# Shaping a Minibinder to a Flavobacterium DUF1543 Protein

The starting design is a 66-residue, three-helix minibinder set against a DUF1543 domain-containing protein from Flavobacterium.

Target sequence: MNFYFTIIGCTPKNRLIEQHDVFFGMANQFKDLVPFINNFWPECNGVFHIDSWRKVEYIENYKIEVVNKNTFKGEEKIFFINLGGYLPNDMEEYHFKTLLIAKSKSEAIKKVKQTEFYKKFSFKGAASHIDDQYGVDIDEIFEIEDILLPEFKEKYSLQITETETYKEDQLHVGYLSLTKLLNSDF

Starting binder sequence: MNYDHIDPADREEMRQIVARMKAALEKGSGSPEERAQFAEDFRRLFALLNKHGEPAFMFLIELLSQ

Modelled complex:
């Protein structure tokens, strides 16, 4: 049983441009998440694609494992963060989506705001140093357990264990159709 | 942290981007050309973050801390 993070895309009925969302779920294989994504985003009418996906096994110096519900759980939690980037005279908005470990939402926010990235590029710091108004902000922050579908949350927990071994997960980036995904061996 | 998984050309591009952006922030103002360069660097930085994920974000934080 694996924990997955994916960025999904579709053009829902009554929208003019392609929309994107994030999805988190547990399965033995990534393609097994397709029915759950259909239920999560019914407006896509079963016609969505994958923009990126990741088997989440390591975040920072922590190992992540899917375990049975109410198995041992520490104080650490997994947070999803969407960082927004803004430039003057640019109609486009830029985003970077990442995961981090913290004991609470307020600790997660503090951790992001204490990075040199946020300090140098936040609206308060950046705007005062350059004549144009640009910067970064936290657009969304969620604890993963709060945004899991009931089907996962009721059956599983995420065990978070500090490790001395730092590893990175393989990131799968690029358009992946449902047909290609369902015929894969991921 | 080991950044060998990030393409060497992309790592060098990130070093150049960060060096220019730090200099621009230190200066605090710029010509139209300097502001355009900063905007292009900002866009390219987000593209590299999205291409490489968390390793690129951690590398960026390390570069900014130097």

The binder's second helix lies across the target's strands, its Phe42 and Phe46 resting on a surface that includes target Gly85, Phe96 and Val136. The first and third helices meet target Phe121 and Phe117, and salt bridges ring this nonpolar center.

All complexes described here are computer models, so both structures and binding outcomes are predictions rather than measurements. Each mutant is built on the incumbent, the best design so far, and compared with it. Substitutions always refer to the binder.

## Arg35→His

The predicted binding outlook for Arg35→His is likely negative. In helix 2, the arginine forms salt bridges with target Asp131 and Asp132. Histidine, shorter and mostly uncharged, instead hydrogen-bonds to target Tyr134, and the pose shifts. This acidic patch seems to suit a long, positive side chain, and Arg35 stays.

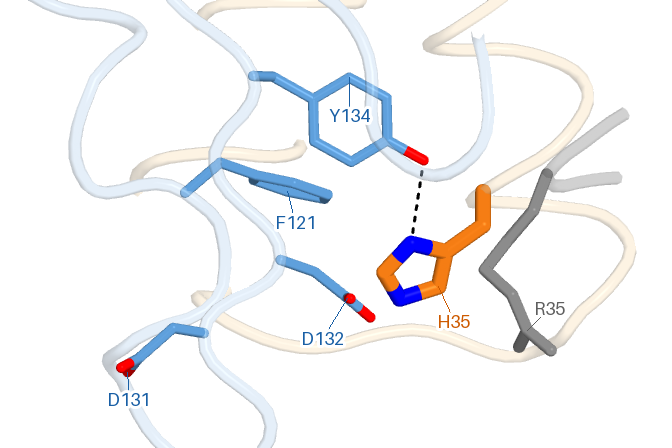
Arg35→His near target Asp131, Asp132 and Tyr134, with the old side chain gray, the new one orange and target residues blue. These views use one predicted model apiece and draw its polar contacts as dashes; the text counts only contacts that most of the models share.

## Phe38→Arg and Lys51→Tyr

With Phe38→Arg and Lys51→Tyr, both in helix 2, predicted binding drops sharply. Phe38 lies against target Phe121 and Tyr134, whereas Lys51 only grazes target Leu171. The mutant finds no reliable placement and is discarded. A charge among aromatic rings is the likelier cause, though the substitutions are not tested separately.

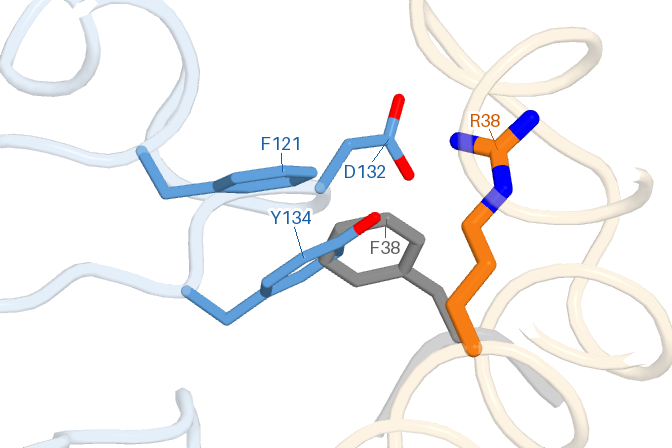
Phe38→Arg beside target Phe121, Asp132 and Tyr134.

## Leu25→Ser and Phe57→Ile

Once Leu25→Ser and Phe57→Ile are made, the binder is expected to grip far more loosely than the incumbent. Leu25, in helix 1, covers target Phe121 and Ile130; Phe57, in helix 3, fits against target Leu83, Phe96 and Phe117. No dependable complex emerges, perhaps because both nonpolar contacts shrink at once. Neither substitution is kept.

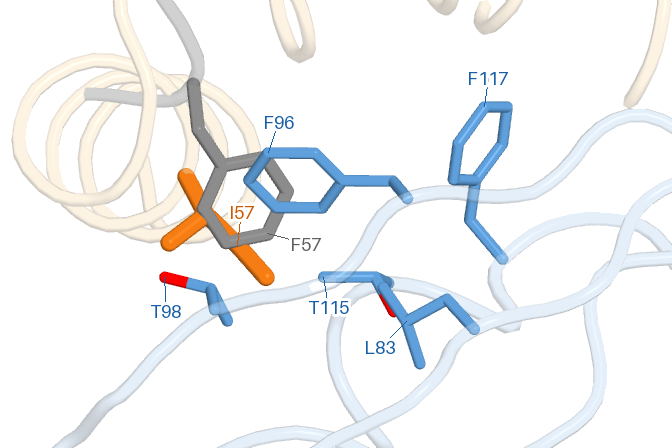
Phe57→Ile among target Leu83, Phe96 and Phe117.

## Met58→Arg

For Met58→Arg, the computed outlook is favorable. The helix 3 methionine merely brushes target Tyr166. Arginine lies against that ring and forms a salt bridge with target Glu168, while binder Glu54 gains a hydrogen bond to the backbone of target Leu99. A long chain with a positive tip plausibly serves both the aromatic and the acidic neighbor. This mutant becomes the incumbent.

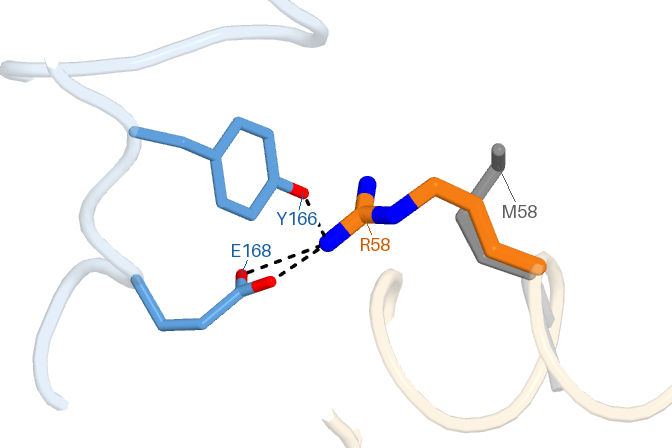
Met58→Arg next to target Tyr166 and Glu168.

## Gly53→Ile and Leu64→Arg

Under Gly53→Ile and Leu64→Arg, modeled binding falls steeply. Isoleucine turns the loop glycine's faint contact with target Phe96 into packing. In helix 3, however, Leu64 nestles among target Glu116, Phe117, Lys120 and Phe121, whereas arginine moves toward target Gln114 and hydrogen-bonds to its backbone. The pose shifts, and binder Met21 leaves target Phe121. Lost aromatic packing or a stiffened loop could be responsible, and both substitutions are dropped.

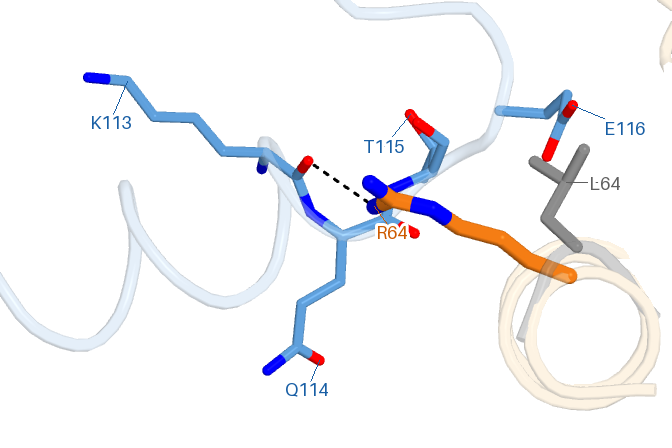
Leu64→Arg near target Gln114, Thr115 and Glu116, with the old binder laid onto the new pose.

## Met1→Trp

After Met1→Trp, the predicted grip is about as tight as the incumbent's. The terminal methionine touches target Tyr166, and tryptophan also reaches target Glu60. Meanwhile, binder Glu54 loses its hydrogen bonds to target Thr98 and Leu99 and sits near target Glu60 and Glu168, which share its charge. Gains and losses may cancel, and Met1 remains.

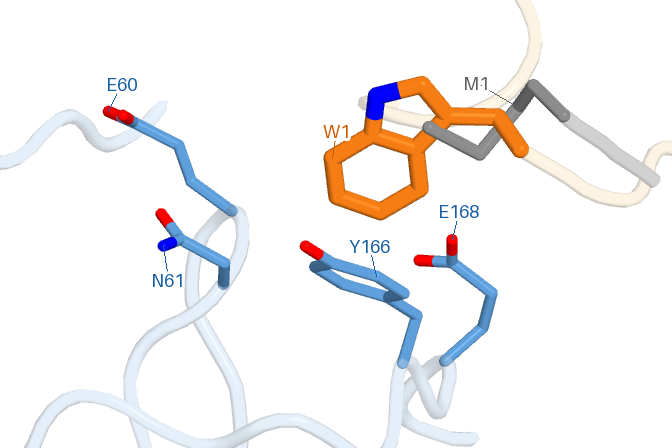
Met1→Trp beside target Glu60 and Tyr166.

## Ser29→Asp and His52→Asn

The modeled outlook for Ser29→Asp and His52→Asn is likely neutral. Loop position 29 trades a glancing contact with target Asp131 for one with target His129. Position 52, ending helix 2, just skims target Leu171 with either side chain. Both appear peripheral, and the incumbent stands.

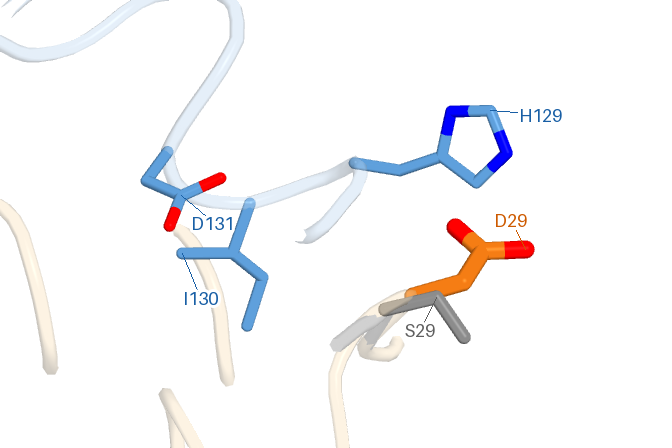
Ser29→Asp near target His129, Ile130 and Asp131.

## His5→Arg and Glu54→Asp

With His5→Arg and Glu54→Asp, predicted binding goes up. In the N-terminal loop, arginine retains histidine's packing on target Glu168 and adds a hydrogen bond to its backbone. In helix 3, aspartate keeps the salt bridge to target Arg54 and the hydrogen bond to target Thr98, but gives up the bond to target Leu99. The shorter acid may hold its charge farther from nearby target glutamates, although this mutant cannot apportion the credit. Both substitutions enter the incumbent.

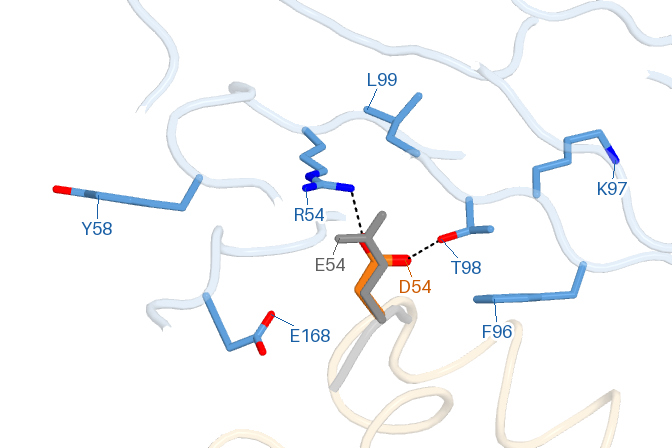
Glu54→Asp near target Arg54, Thr98, Leu99 and Glu168.

## Ser29→Glu

Once Ser29→Glu is made, the binder should hold on about as firmly as the incumbent, by prediction. The loop serine has only a faint contact with target His129, and glutamate makes no lasting contact at all. As with aspartate, the side chain here seems to matter little. Ser29 is retained.

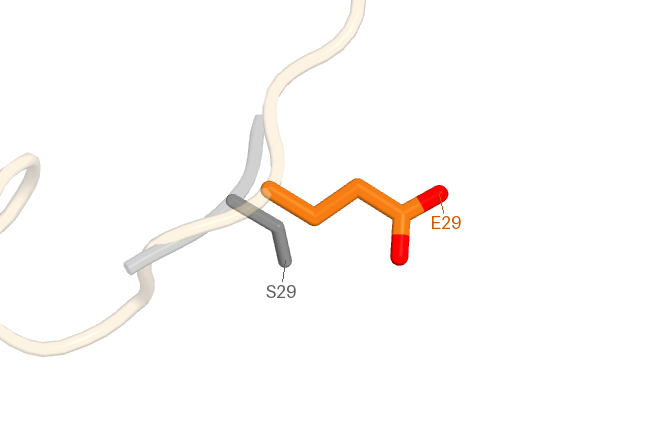
Ser29→Glu, with no target residue close enough to be drawn.

## Leu49→Arg and Asp54→Leu

For Leu49→Arg and Asp54→Leu, the predicted outlook is strongly negative. Leu49, in helix 2, rests on target Phe96, while binder Asp54 engages target Arg54 and Thr98. The pair puts a charge at a nonpolar site and a hydrocarbon at a polar one. Either mismatch could explain why the mutant settles into no convincing pose, and it is set aside.

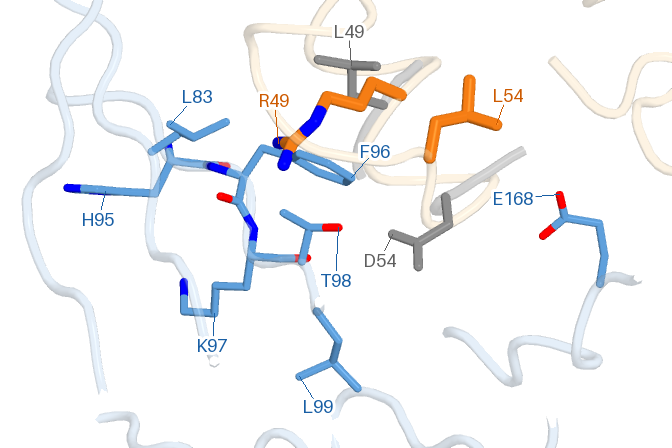
Leu49→Arg and Asp54→Leu near target Phe96 and Thr98, with the mutant laid onto the earlier design's pose.

## Ile61→Asn and Ser65→Asn

When Ile61→Asn and Ser65→Asn are introduced into helix 3, computed binding rises. Ile61 leans on target Thr115, whereas asparagine hydrogen-bonds to the backbone of target Glu116 and Phe117. Asn65 packs against target Glu116, which serine hardly reaches. Binder Phe42 and Phe46 also gain contact with target Phe121 and Phe117, respectively, suggesting that the polar anchor helps seat the aromatic center. The pair is carried forward.

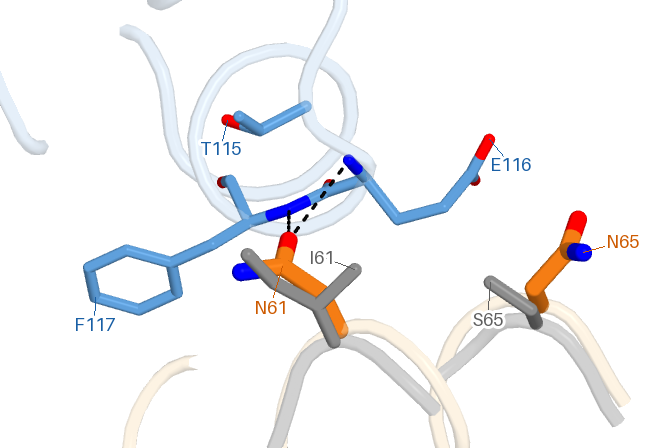
Ile61→Asn and Ser65→Asn beside target Thr115, Glu116 and Phe117.

## Leu49→Phe and Leu64→Ser

With Leu49→Phe and Leu64→Ser in place, the expected grip is looser than the incumbent's. Phe49 extends leucine's contact with target Phe96 to target Phe117. Ser64 keeps only target Glu116, abandoning Phe117, Lys120 and Phe121. The packing lost at position 64 may outweigh that gained at 49, and both leucines stay.

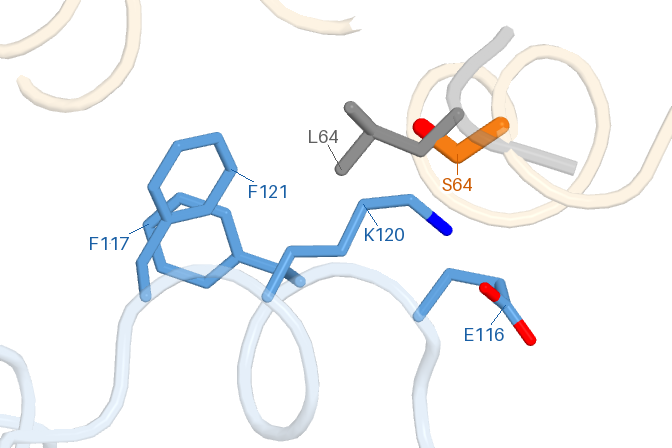
Leu64→Ser among target Glu116, Phe117, Lys120 and Phe121.

## Arg5→Ala

The computed outlook for Arg5→Ala is likely neutral. The loop arginine packs against target Glu168 and bonds to its backbone, while alanine makes no steady contact. Those interactions thus appear dispensable, hinting that Glu54→Asp supplies the earlier paired gain. The incumbent keeps Arg5.

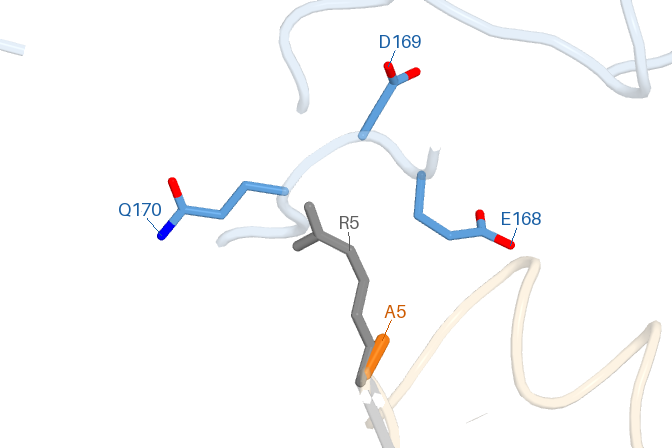
Arg5→Ala near target Glu168, Asp169 and Gln170.

## Asn61→Ile

With the reversion Asn61→Ile, predicted binding goes down. Isoleucine returns to target Thr115, and the hydrogen bonds to the backbone of target Glu116 and Phe117 vanish. So do the added aromatic contacts of binder Phe42 and Phe46. Because Asn65 is still present, this mutant isolates a benefit of Asn61, which is retained.

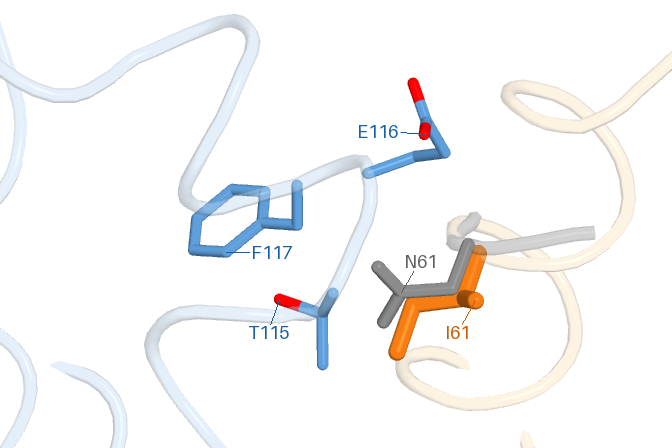
Asn61→Ile beside target Thr115, Glu116 and Phe117.

## Arg43→Val and Gly53→Phe

Once Arg43→Val and Gly53→Phe are made, the modeled grip is much weaker than the incumbent's. In helix 2, Arg43 packs on target Leu87 and Tyr94, hydrogen-bonds to that tyrosine and forms a salt bridge with target Asp90. Valine keeps only the tyrosine packing. Phe53 rests on target Leu171, which glycine scarcely touches, but binder contacts with target His129 and Asp132 disappear. The missing arginine, the bulkier loop or both may be responsible, and neither substitution is adopted.

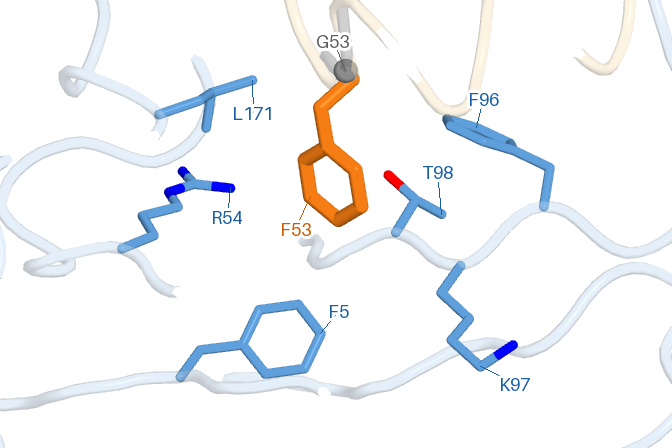
Gly53→Phe near target Phe96 and Leu171.

## Met21→Tyr and Leu49→Tyr

For Met21→Tyr and Leu49→Tyr, the predicted outlook is markedly unfavorable. Tyr21, in helix 1, keeps methionine's contact with target Phe121 and adds packing and a hydrogen bond to the backbone at target Lys120. Tyr49 spans target Phe96 and Phe117. Yet binder Leu25 leaves target Phe121, and the backbone hydrogen bonds from binder Leu25 and Gly28 to target His129 break. The larger rings may wedge helix 1 away from the target, and the incumbent stands.

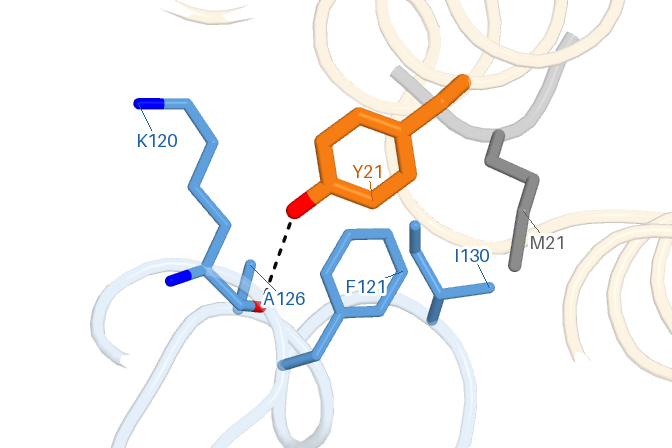
Met21→Tyr among target Lys120, Phe121, Ala126 and Ile130.

## The resulting design

The best design carries His5→Arg, Glu54→Asp, Met58→Arg, Ile61→Asn and Ser65→Asn. It is predicted to bind far better than the starting design, with a confidently modeled interface.

Final binder sequence: MNYDRIDPADREEMRQIVARMKAALEKGSGSPEERAQFAEDFRRLFALLNKHGDPAFRFLNELLNQ

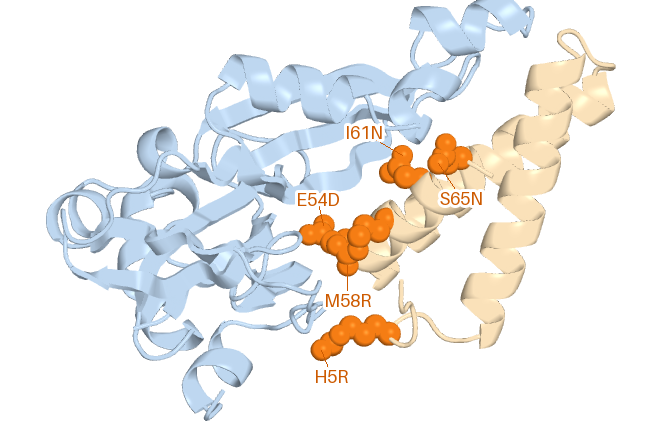
The whole final complex, with the target pale blue, the binder pale orange and side chains that differ from the start as orange spheres.

## What this target wants from a binder

The predictions favor a nonpolar center over target Phe96, Phe117, Phe121 and their neighbors. Binder Phe38, Phe42, Phe46 and Phe57 supply the rings, flanked by Met21, Leu25, Leu49 and Leu64. This rests on contacts and paired substitutions, and Phe42 and Phe46 are never varied.

Around that center, the models favor matched polar groups. Single substitutions support binder Arg35 facing target Asp132, Arg58 facing target Tyr166 and Glu168, and Asn61 bonding to the backbone of target Glu116 and Phe117. Less direct evidence supports binder Arg43 at target Asp90 and a short acid at position 54 facing target Arg54. Binder positions 1, 5, 29 and 52 tolerate the changes tried.

The predictions argue against placing charges or small polar side chains in the center and against removing the salt bridges around it. They also caution against enlarging Gly53 or crowding positions 21 and 49, though those changes appear only in pairs. An added contact seems worthwhile only if the rest of the binder stays seated.